Substitutions in a minibinder against a Pseudomonas DUF2750 protein

The starting design was a 94-residue minibinder that set two helices and a pair of strands against a DUF2750 domain-containing protein from Pseudomonas. All structures and binding outcomes here came from computation, not measurement.

Target sequence: MSRDDRLDYFLHKVSDFEEVWGLHDNGWATSGFADGEAVPFWPEAALAMSCATAEWSGYEARSIPLGDFLVKWLPGMQADRRVCQVFPVPQCQGLVMTADDLARALWQVMD

Starting binder: NREEEERKILEKFREVKRLVEENLSGNSPIDESKLLLLVREVRRPYRKGRISRKTLKEALSILREIIRIIAESGGEGSWYLEFKDNKVFLRRRN

Folding the sequences together gives this model.
Amino acid sequence: MSRDDRLDYFLHKVSDFEEVWGLHDNGWATSGFADGEAVPFWPEAALAMSCATAEWSGYEARSIPLGDFLVKWLPGMQADRRVCQVFPVPQCQGLVMTADDLARALWQVMD
Amino acid sequence: NREEEERKILEKFREVKRLVEENLSGNSPIDESKLLLLVREVRRPYRKGRISRKTLKEALSILREIIRIIAESGGEGSWYLEFKDNKVFLRRRN
């Protein structure tokens, strides 16, 4: 599955189920990817758990309601110039997007 | 009718934006839960065919701007992200 295919899956799954998944262990996991810290997000709990290895060992999948994601997370990440790592898998890092670009993509599929 | 419903939705969103822009002092910031209700209040009529896609896009554009203004204000009771020790926390300003 290509990065574009994963982005499309993420956008539609998140829009349909109104939740986004991250990894959580007394705080939400970040990633050193993209030089400044990125925050990884997944469309499903099982997909997030597939990445709960190495530095993220001991993390658990936890959902973020889509409303909170759009109202609190993406605006806050954009303000702090942090980027989103969309749908990484063990074999591939996923797509890096600005919070504004991810928000725009989500709003566009939410017709 | 459809035209009246569309007008009422847009007027509601514009009024909320005006209130946020005026930055009326002294009180708690607008509750994020009420903003989430606005998302549902425009999506539900759209999915039921009660409003046009043009109206949906206009309302969501206004809402996105409202969210951005609130996030940038940093006032008492607002939410922010704290990045610490390779983790991020969702915090509330006191």
């Amino acid at each position: 599955m290509s990065r574009d295919d994963r982005l499309d899956y993420f956008l539609h799954k998140v829009s349909d189920f109104e939740e986004v998944w991250g990894l959580h262990d007394n705080g939400w996991a970040t990633s050193g990817f993209a030089d400044g810290e990125a925050v990884p997000f997944w469309p499903e709990a099982a997909l997030a758990m597939s990445c709960a290895t190495a530095e993220w060992s001991g993390y658990e999948a936890r959902s973020i309601p889509l409303g909170d994601f759009l109202v609190k997370w993406l605006p806050g990440m954009q303000a702090d110039r942090r980027v989103c790592q969309v749908f990484p898998v063990p074999q591939c890092q996923g797509l890096v997007m600005t919070a504004d670009d991810l928000a725009r993509a989500l709003w566009q599929v939410m017709d | 009718n459809r035209e009246e419903e569309e007008r009422k939705i847009l007027e509601k969103f514009r009024e909320v934006k005006r209130l946020v822009e005026e930055n009326l002092s002294g009180n708690s910031p607008i509750d994020e839960s009420k903003l989430l209700l606005l998302v549902r209040e425009v999506r539900r009529p759209y999915r039921k065919g009660r409003i046009s896609r043009k109206t949906l896009k206009e309302a969501l554009s206004i809402l996105r701007e409202i969210i951005r203004i609130i996030a940038e204000s940093g006032g008492e009771g607002s939410w922010y992200l704290e990045f610490k020790d390779n983790k991020v926390f969702l915090r509330r300003r006191n």

The binder's second and third helices lay against target Gly67, Val71, Lys72, Trp107 and Met110, with salt bridges to target Glu18 and Asp111. Its first strand covered target Trp73, Gly76 and Met77, while its second strand and the preceding loop made backbone hydrogen bonds with target Trp28 and Thr30. Every substitution below was in the binder, and the starting design served as the first lead.

Design 1. Arg53Ile/Lys87Asn replaced a third-helix arginine that formed a salt bridge with target Asp111 and a second-strand lysine that hydrogen-bonded to the backbone of target Asp25. The binder was predicted to bind less avidly than the current lead. No reliable pose emerged. Isoleucine cannot pair with a carboxylate and asparagine has less reach than lysine, so either could have contributed.

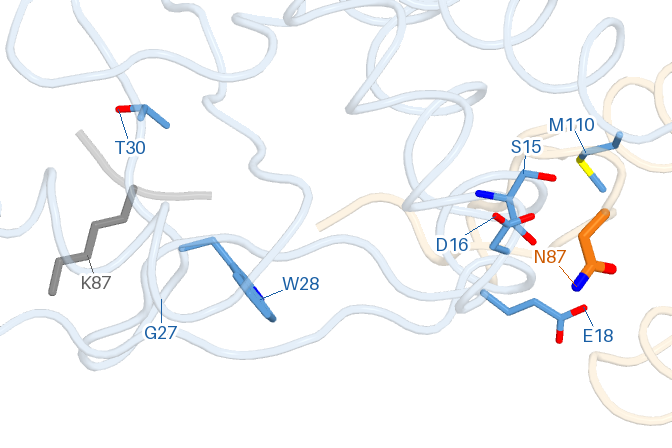
Lys87Asn laid onto the earlier pose near target Gly27, Trp28 and Thr30, with the old side chain gray, the new one orange and target residues blue. Here and below, any dashes link polar atoms that lie close in one sampled model; the text counts only contacts that most of the models share.

Design 2. Arg43Ile changed a second-helix residue that paired with target Glu18 and rested on target Met110. According to the structural model, binding decreased. The binder could not be placed with confidence, suggesting that a hydrophobic side chain was no substitute for the long, charged arginine.

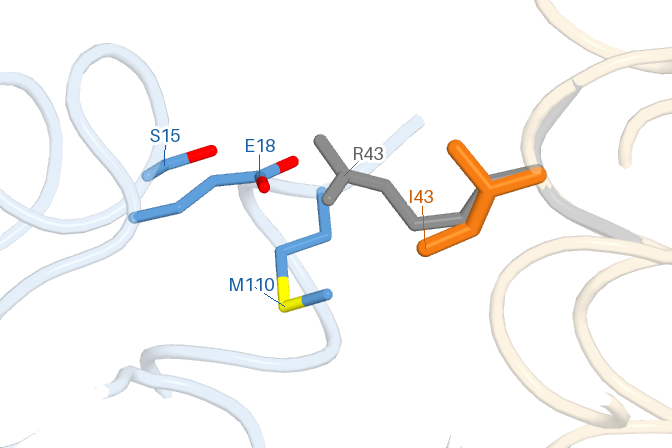
Arg43Ile laid onto the earlier pose, with target Ser15, Glu18 and Met110.

Design 3. Tyr46Trp/Leu56Glu altered residues in the second and third helices that both leaned on target Asp111. Binding-wise, the variant was predicted to be impaired. Its position on the target was uncertain. Glutamate may have been repelled by the aspartate, or tryptophan may have been too bulky.

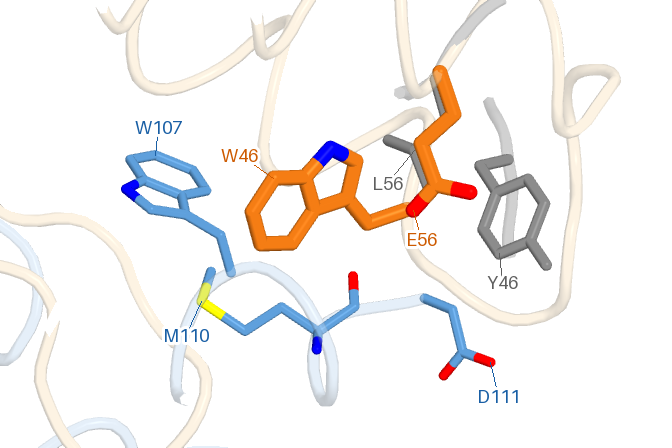
Tyr46Trp/Leu56Glu laid onto the earlier pose, with target Trp107, Met110 and Asp111.

Design 4. Arg43Thr put a small polar residue in place of the arginine spanning target Glu18 and Met110. Under this substitution, the modelled interface became weaker, with no dependable pose. Threonine and isoleucine both lack arginine's charge and length, so one or both of those properties probably mattered.

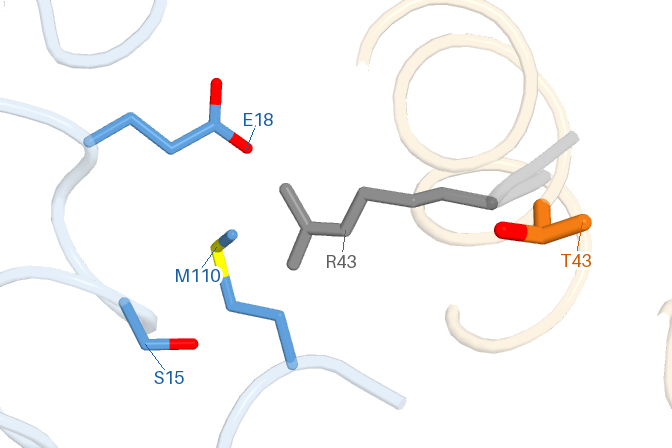
Arg43Thr, with target Ser15, Glu18 and Met110.

Design 5. Ile67Arg/Phe89Leu changed a third-helix contact with target Val71 and a second-strand ring lying on target Asn26 and Gly27. With both introduced, the computed verdict was impairment. The pose was unresolved. A charge beside a nonpolar patch could have been costly, as could the loss of the flat ring.

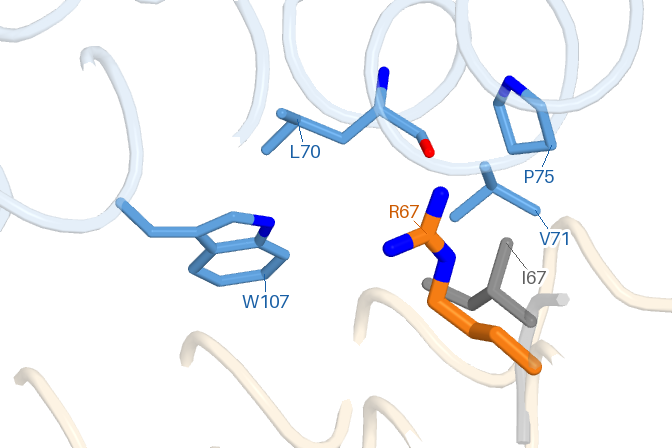
Ile67Arg laid onto the earlier pose, with target Leu70, Val71, Pro75 and Trp107.

Design 6. Val39Phe enlarged a second-helix residue that only grazed target Trp107 and Met110. The predicted binding verdict was strongly favorable, and this became the current lead. The ring settled against target Leu66, Gly67, Leu70 and Met110, apparently filling a hydrophobic hollow that valine was too small to occupy.

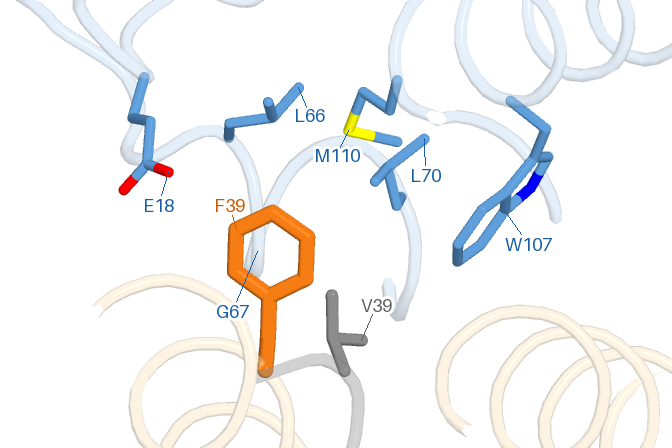
Val39Phe, with target Leu66, Gly67, Leu70, Trp107 and Met110.

Design 7. Ser33Glu/Phe39Ile changed a second-helix serine with no steady target contact, along with the ring on target Leu66, Gly67, Leu70 and Met110. The binder was predicted to bind far more avidly, and both substitutions were carried forward. Glu33 made no lasting contact, while Ile39 rested on target Trp107. Binder Arg43 and Arg47 moved their hydrogen bonds from the backbone of target Ser15 and Asp16 to that of Asp111, which binder Tyr46 also touched. The helix seemed to have found a different seating.

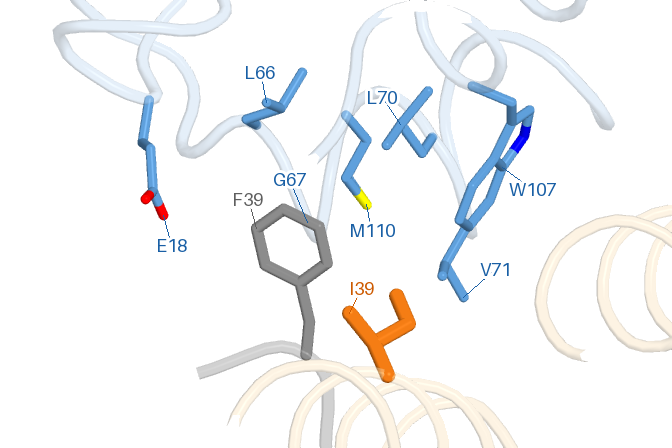
Phe39Ile, with target Leu66, Leu70, Val71, Trp107 and Met110.

Design 8. Ile39Phe exchanged the isoleucine on target Trp107 for phenylalanine, leaving binder Glu33 in place. According to the structural model, binding decreased sharply. The ring returned to its hollow, and binder Arg43 and Arg47 swung back to target Ser15 and Asp16. This isolated position 39: isoleucine was preferred in this background despite touching less of the target, perhaps because it let the helix engage target Asp111.

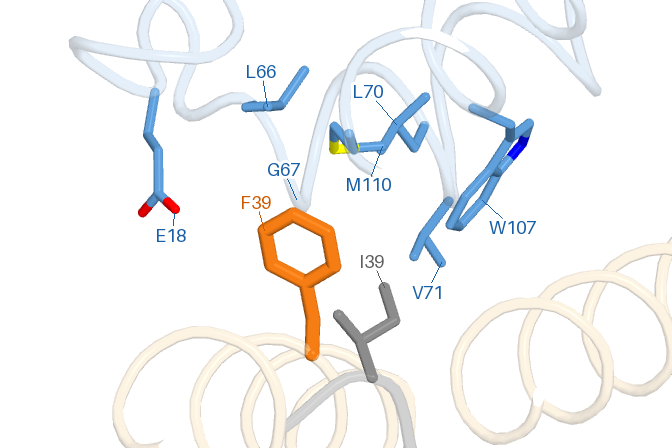
Ile39Phe, with target Leu66, Leu70, Val71, Trp107 and Met110.

Design 9. Ile39Met/Ile67Val/Tyr80Thr/Arg93Tyr altered both isoleucines on target Trp107, of which Ile67 also met target Pro75. The first-strand tyrosine and the loop arginine had merely brushed target Asp80. Binding-wise, the variant was predicted to be severely impaired. No credible pose was found. Poorer packing around the tryptophan was plausible, but no single substitution could be blamed.

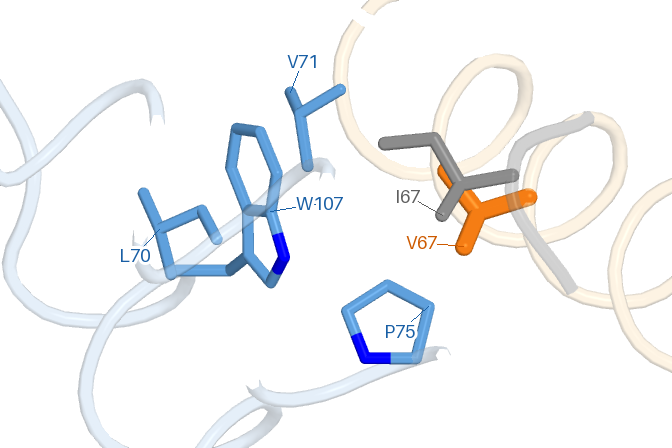
Ile67Val laid onto the earlier pose, with target Leu70, Val71, Pro75 and Trp107.

Design 10. Arg53Tyr/Ile67Val replaced the salt-bridge partner of target Asp111 and shortened the side chain on target Pro75 and Trp107. Under these substitutions, the modelled interface became much weaker, and the binder's placement was unclear. The lost charge, the reduced hydrophobic bulk or both could have been responsible.

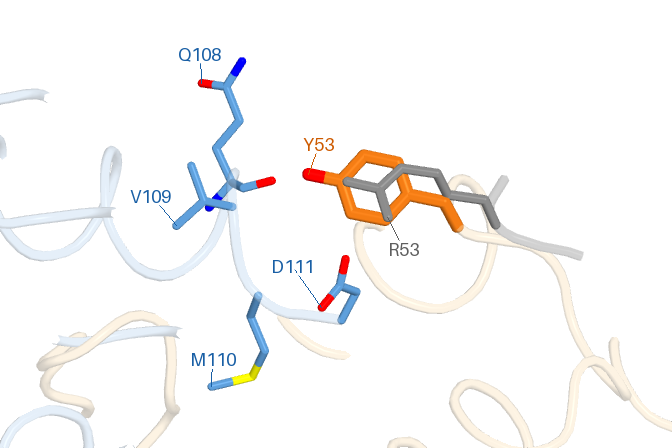
Arg53Tyr laid onto the earlier pose, with target Gln108, Val109, Met110 and Asp111.

Design 11. Ala71Val enlarged a third-helix residue that sat against target Pro75. With it introduced, the computed verdict was a large impairment. Valine still touched the proline, but binder Arg43 and Tyr46 left target Asp111, and binder Glu32 left target Lys72. New contacts, including a salt bridge from binder Arg40 to target Glu18, did not compensate. The branched side chain probably crowded a close fit and disturbed the helices.

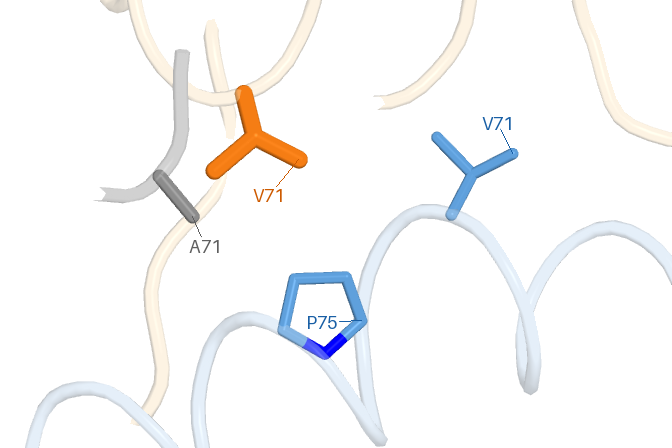
Binder Ala71Val, with target Val71 and Pro75.

Design 12. Glu32Leu/Arg53Leu/Arg64Ser/Leu81Met changed residues touching target Lys72, Asp111, Trp107 and Met77, respectively. Binder Arg64 also lay near the like charge of target Arg104. The predicted binding verdict was strongly unfavorable, and no trustworthy pose remained. Any relief of repulsion may have been outweighed by losing the salt bridge and the cover over the tryptophan.

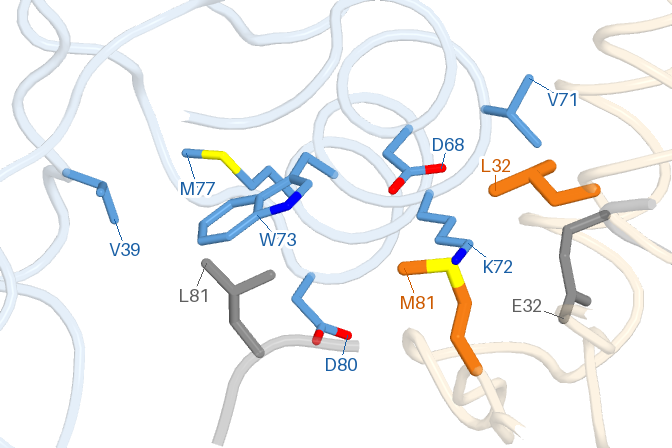
Glu32Leu/Leu81Met laid onto the earlier pose, with target Val71, Lys72, Trp73 and Met77.

Design 13. Leu36Val/Ile39Phe/Leu56His/Asn86Gly changed helical residues on target Gly67, Trp107 and Asp111, respectively, and a loop residue whose backbone bonded to target Thr30. The binder was predicted to bind more avidly, and became the current lead. Val36 touched target Gly67, Asp68 and Val71, while Phe39 filled its hollow and also reached target Trp107. His56 only skimmed target Met110, and Gly86 kept the backbone bond. Binder Glu33 gained a salt bridge to target Lys72, though close to the like-charged Asp68, and binder Arg43 returned to target Ser15. The smaller residue at 36 may have let the ring seat better than in design 8, but the substitutions were not tested separately.

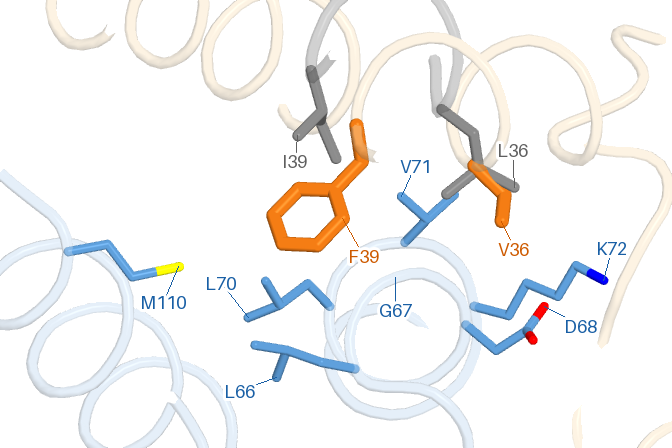
Leu36Val/Ile39Phe, with target Leu66, Gly67, Asp68, Leu70, Val71 and Met110.

Design 14. Glu32Leu/Gly74Met replaced a second-helix glutamate resting on target Val71 and a loop glycine with no regular target contact. According to the structural model, binding decreased. Leu32 touched target Val71 and Lys72, while Met74 stayed uninvolved. These contacts did not explain the decline, though losing a negative charge near the lysine or a flexible glycine might have mattered.

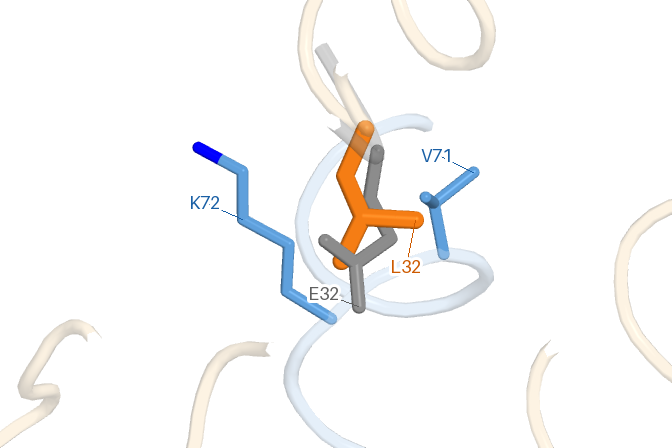
Glu32Leu, with target Val71 and Lys72.

Design 15. Glu32Arg/Glu33Met/Leu35Met/Lys87Gly changed the second-helix residues on target Val71 and Lys72, and the lysine that now formed a salt bridge with target Asp25. Binding-wise, the variant was predicted to be badly impaired. The pose shifted, the new residues made glancing contact at most, and binder Trp79 and Phe83 lost packing on target Lys72, Thr30 and Val39. Removing salt bridges from both helix and strand, while adding positive charge near the target lysine, may have unseated the binder.

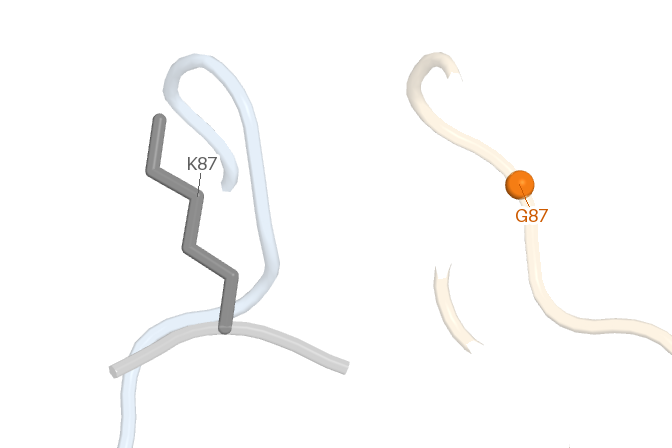
Lys87Gly, with the old binder laid onto the new pose and no target residue close enough to draw.

Design 16. Leu37Glu/Leu81Ile altered a second-helix residue without steady target contact and the first-strand leucine on target Trp73, Gly76 and Met77. Under these substitutions, the modelled interface was about as strong as before, and the current lead stayed. Glu37 remained out of contact and Ile81 covered the same patch, although binder Val88 no longer packed against target Trp28. The patch seemed to accept either aliphatic shape.

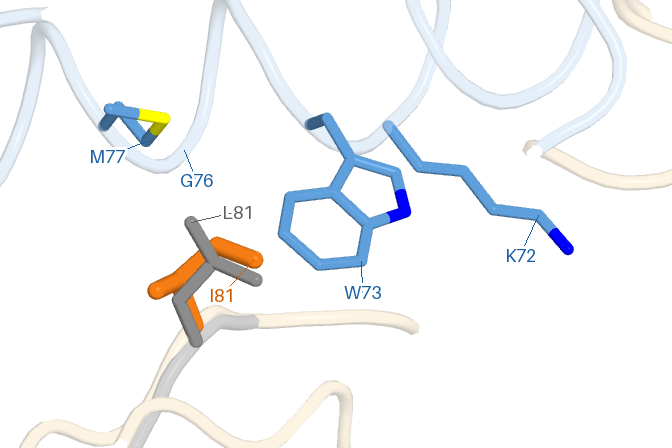
Leu81Ile, with target Lys72, Trp73, Gly76 and Met77.

Design 17. Glu41Leu/Lys57Arg changed a second-helix glutamate that did not engage the target and a third-helix lysine lying against target Asp111. With both introduced, the computed verdict was essentially no change, and neither was kept. Leu41 gained no contact and Arg57 met the same aspartate, presumably because it preserved a long, positive side chain.

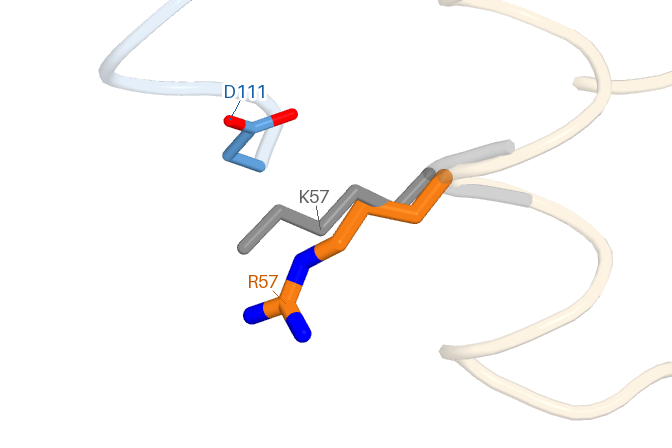
Lys57Arg, with target Asp111.

The best overall was design 13, which differed from the start by Ser33Glu/Leu36Val/Val39Phe/Leu56His/Asn86Gly. It had a confidently modelled interface and was predicted to bind far better than the starting design.

Final binder: NREEEERKILEKFREVKRLVEENLSGNSPIDEEKLVLLFREVRRPYRKGRISRKTHKEALSILREIIRIIAESGGEGSWYLEFKDGKVFLRRRN

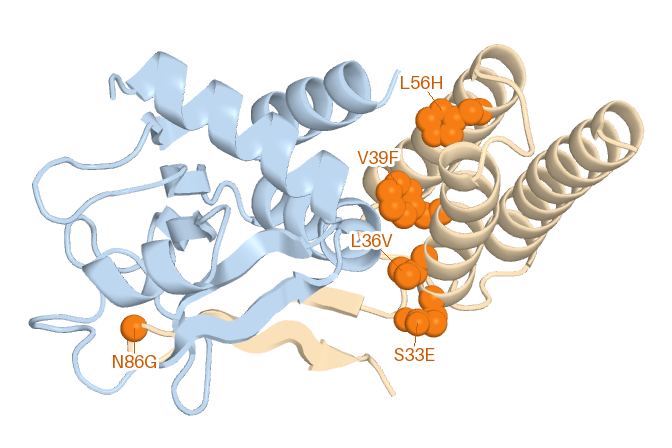
The final complex, with the target pale blue, the binder pale orange and side chains that differ from the start shown as orange spheres.

The predictions favored a hydrophobic side chain larger than valine at binder position 39, facing the target surface around Leu70, Trp107 and Met110. Isoleucine was preferred in the background containing Leu36, while phenylalanine featured in the best design alongside Val36, His56 and Gly86, so this position was best judged together with its surroundings. The other isolated preferences were Arg43, reaching target Glu18, and a small Ala71 against target Pro75.

Combined substitutions gave weaker support for keeping binder Ile67 on target Pro75 and Trp107, Arg53 near target Asp111, Lys87 near target Asp25, and glutamates at 32 and 33 near target Lys72. The best design also retained binder Leu60, Leu63 and Arg64 over target Trp107, with Phe83 and Val88 against the target's Thr30 and Val39. Leucine or isoleucine served at binder position 81, and lysine or arginine at 57. The predictions argued against short, uncharged residues at 43, added bulk at 71, and removing charges that complemented the target at the edges of its hydrophobic patch.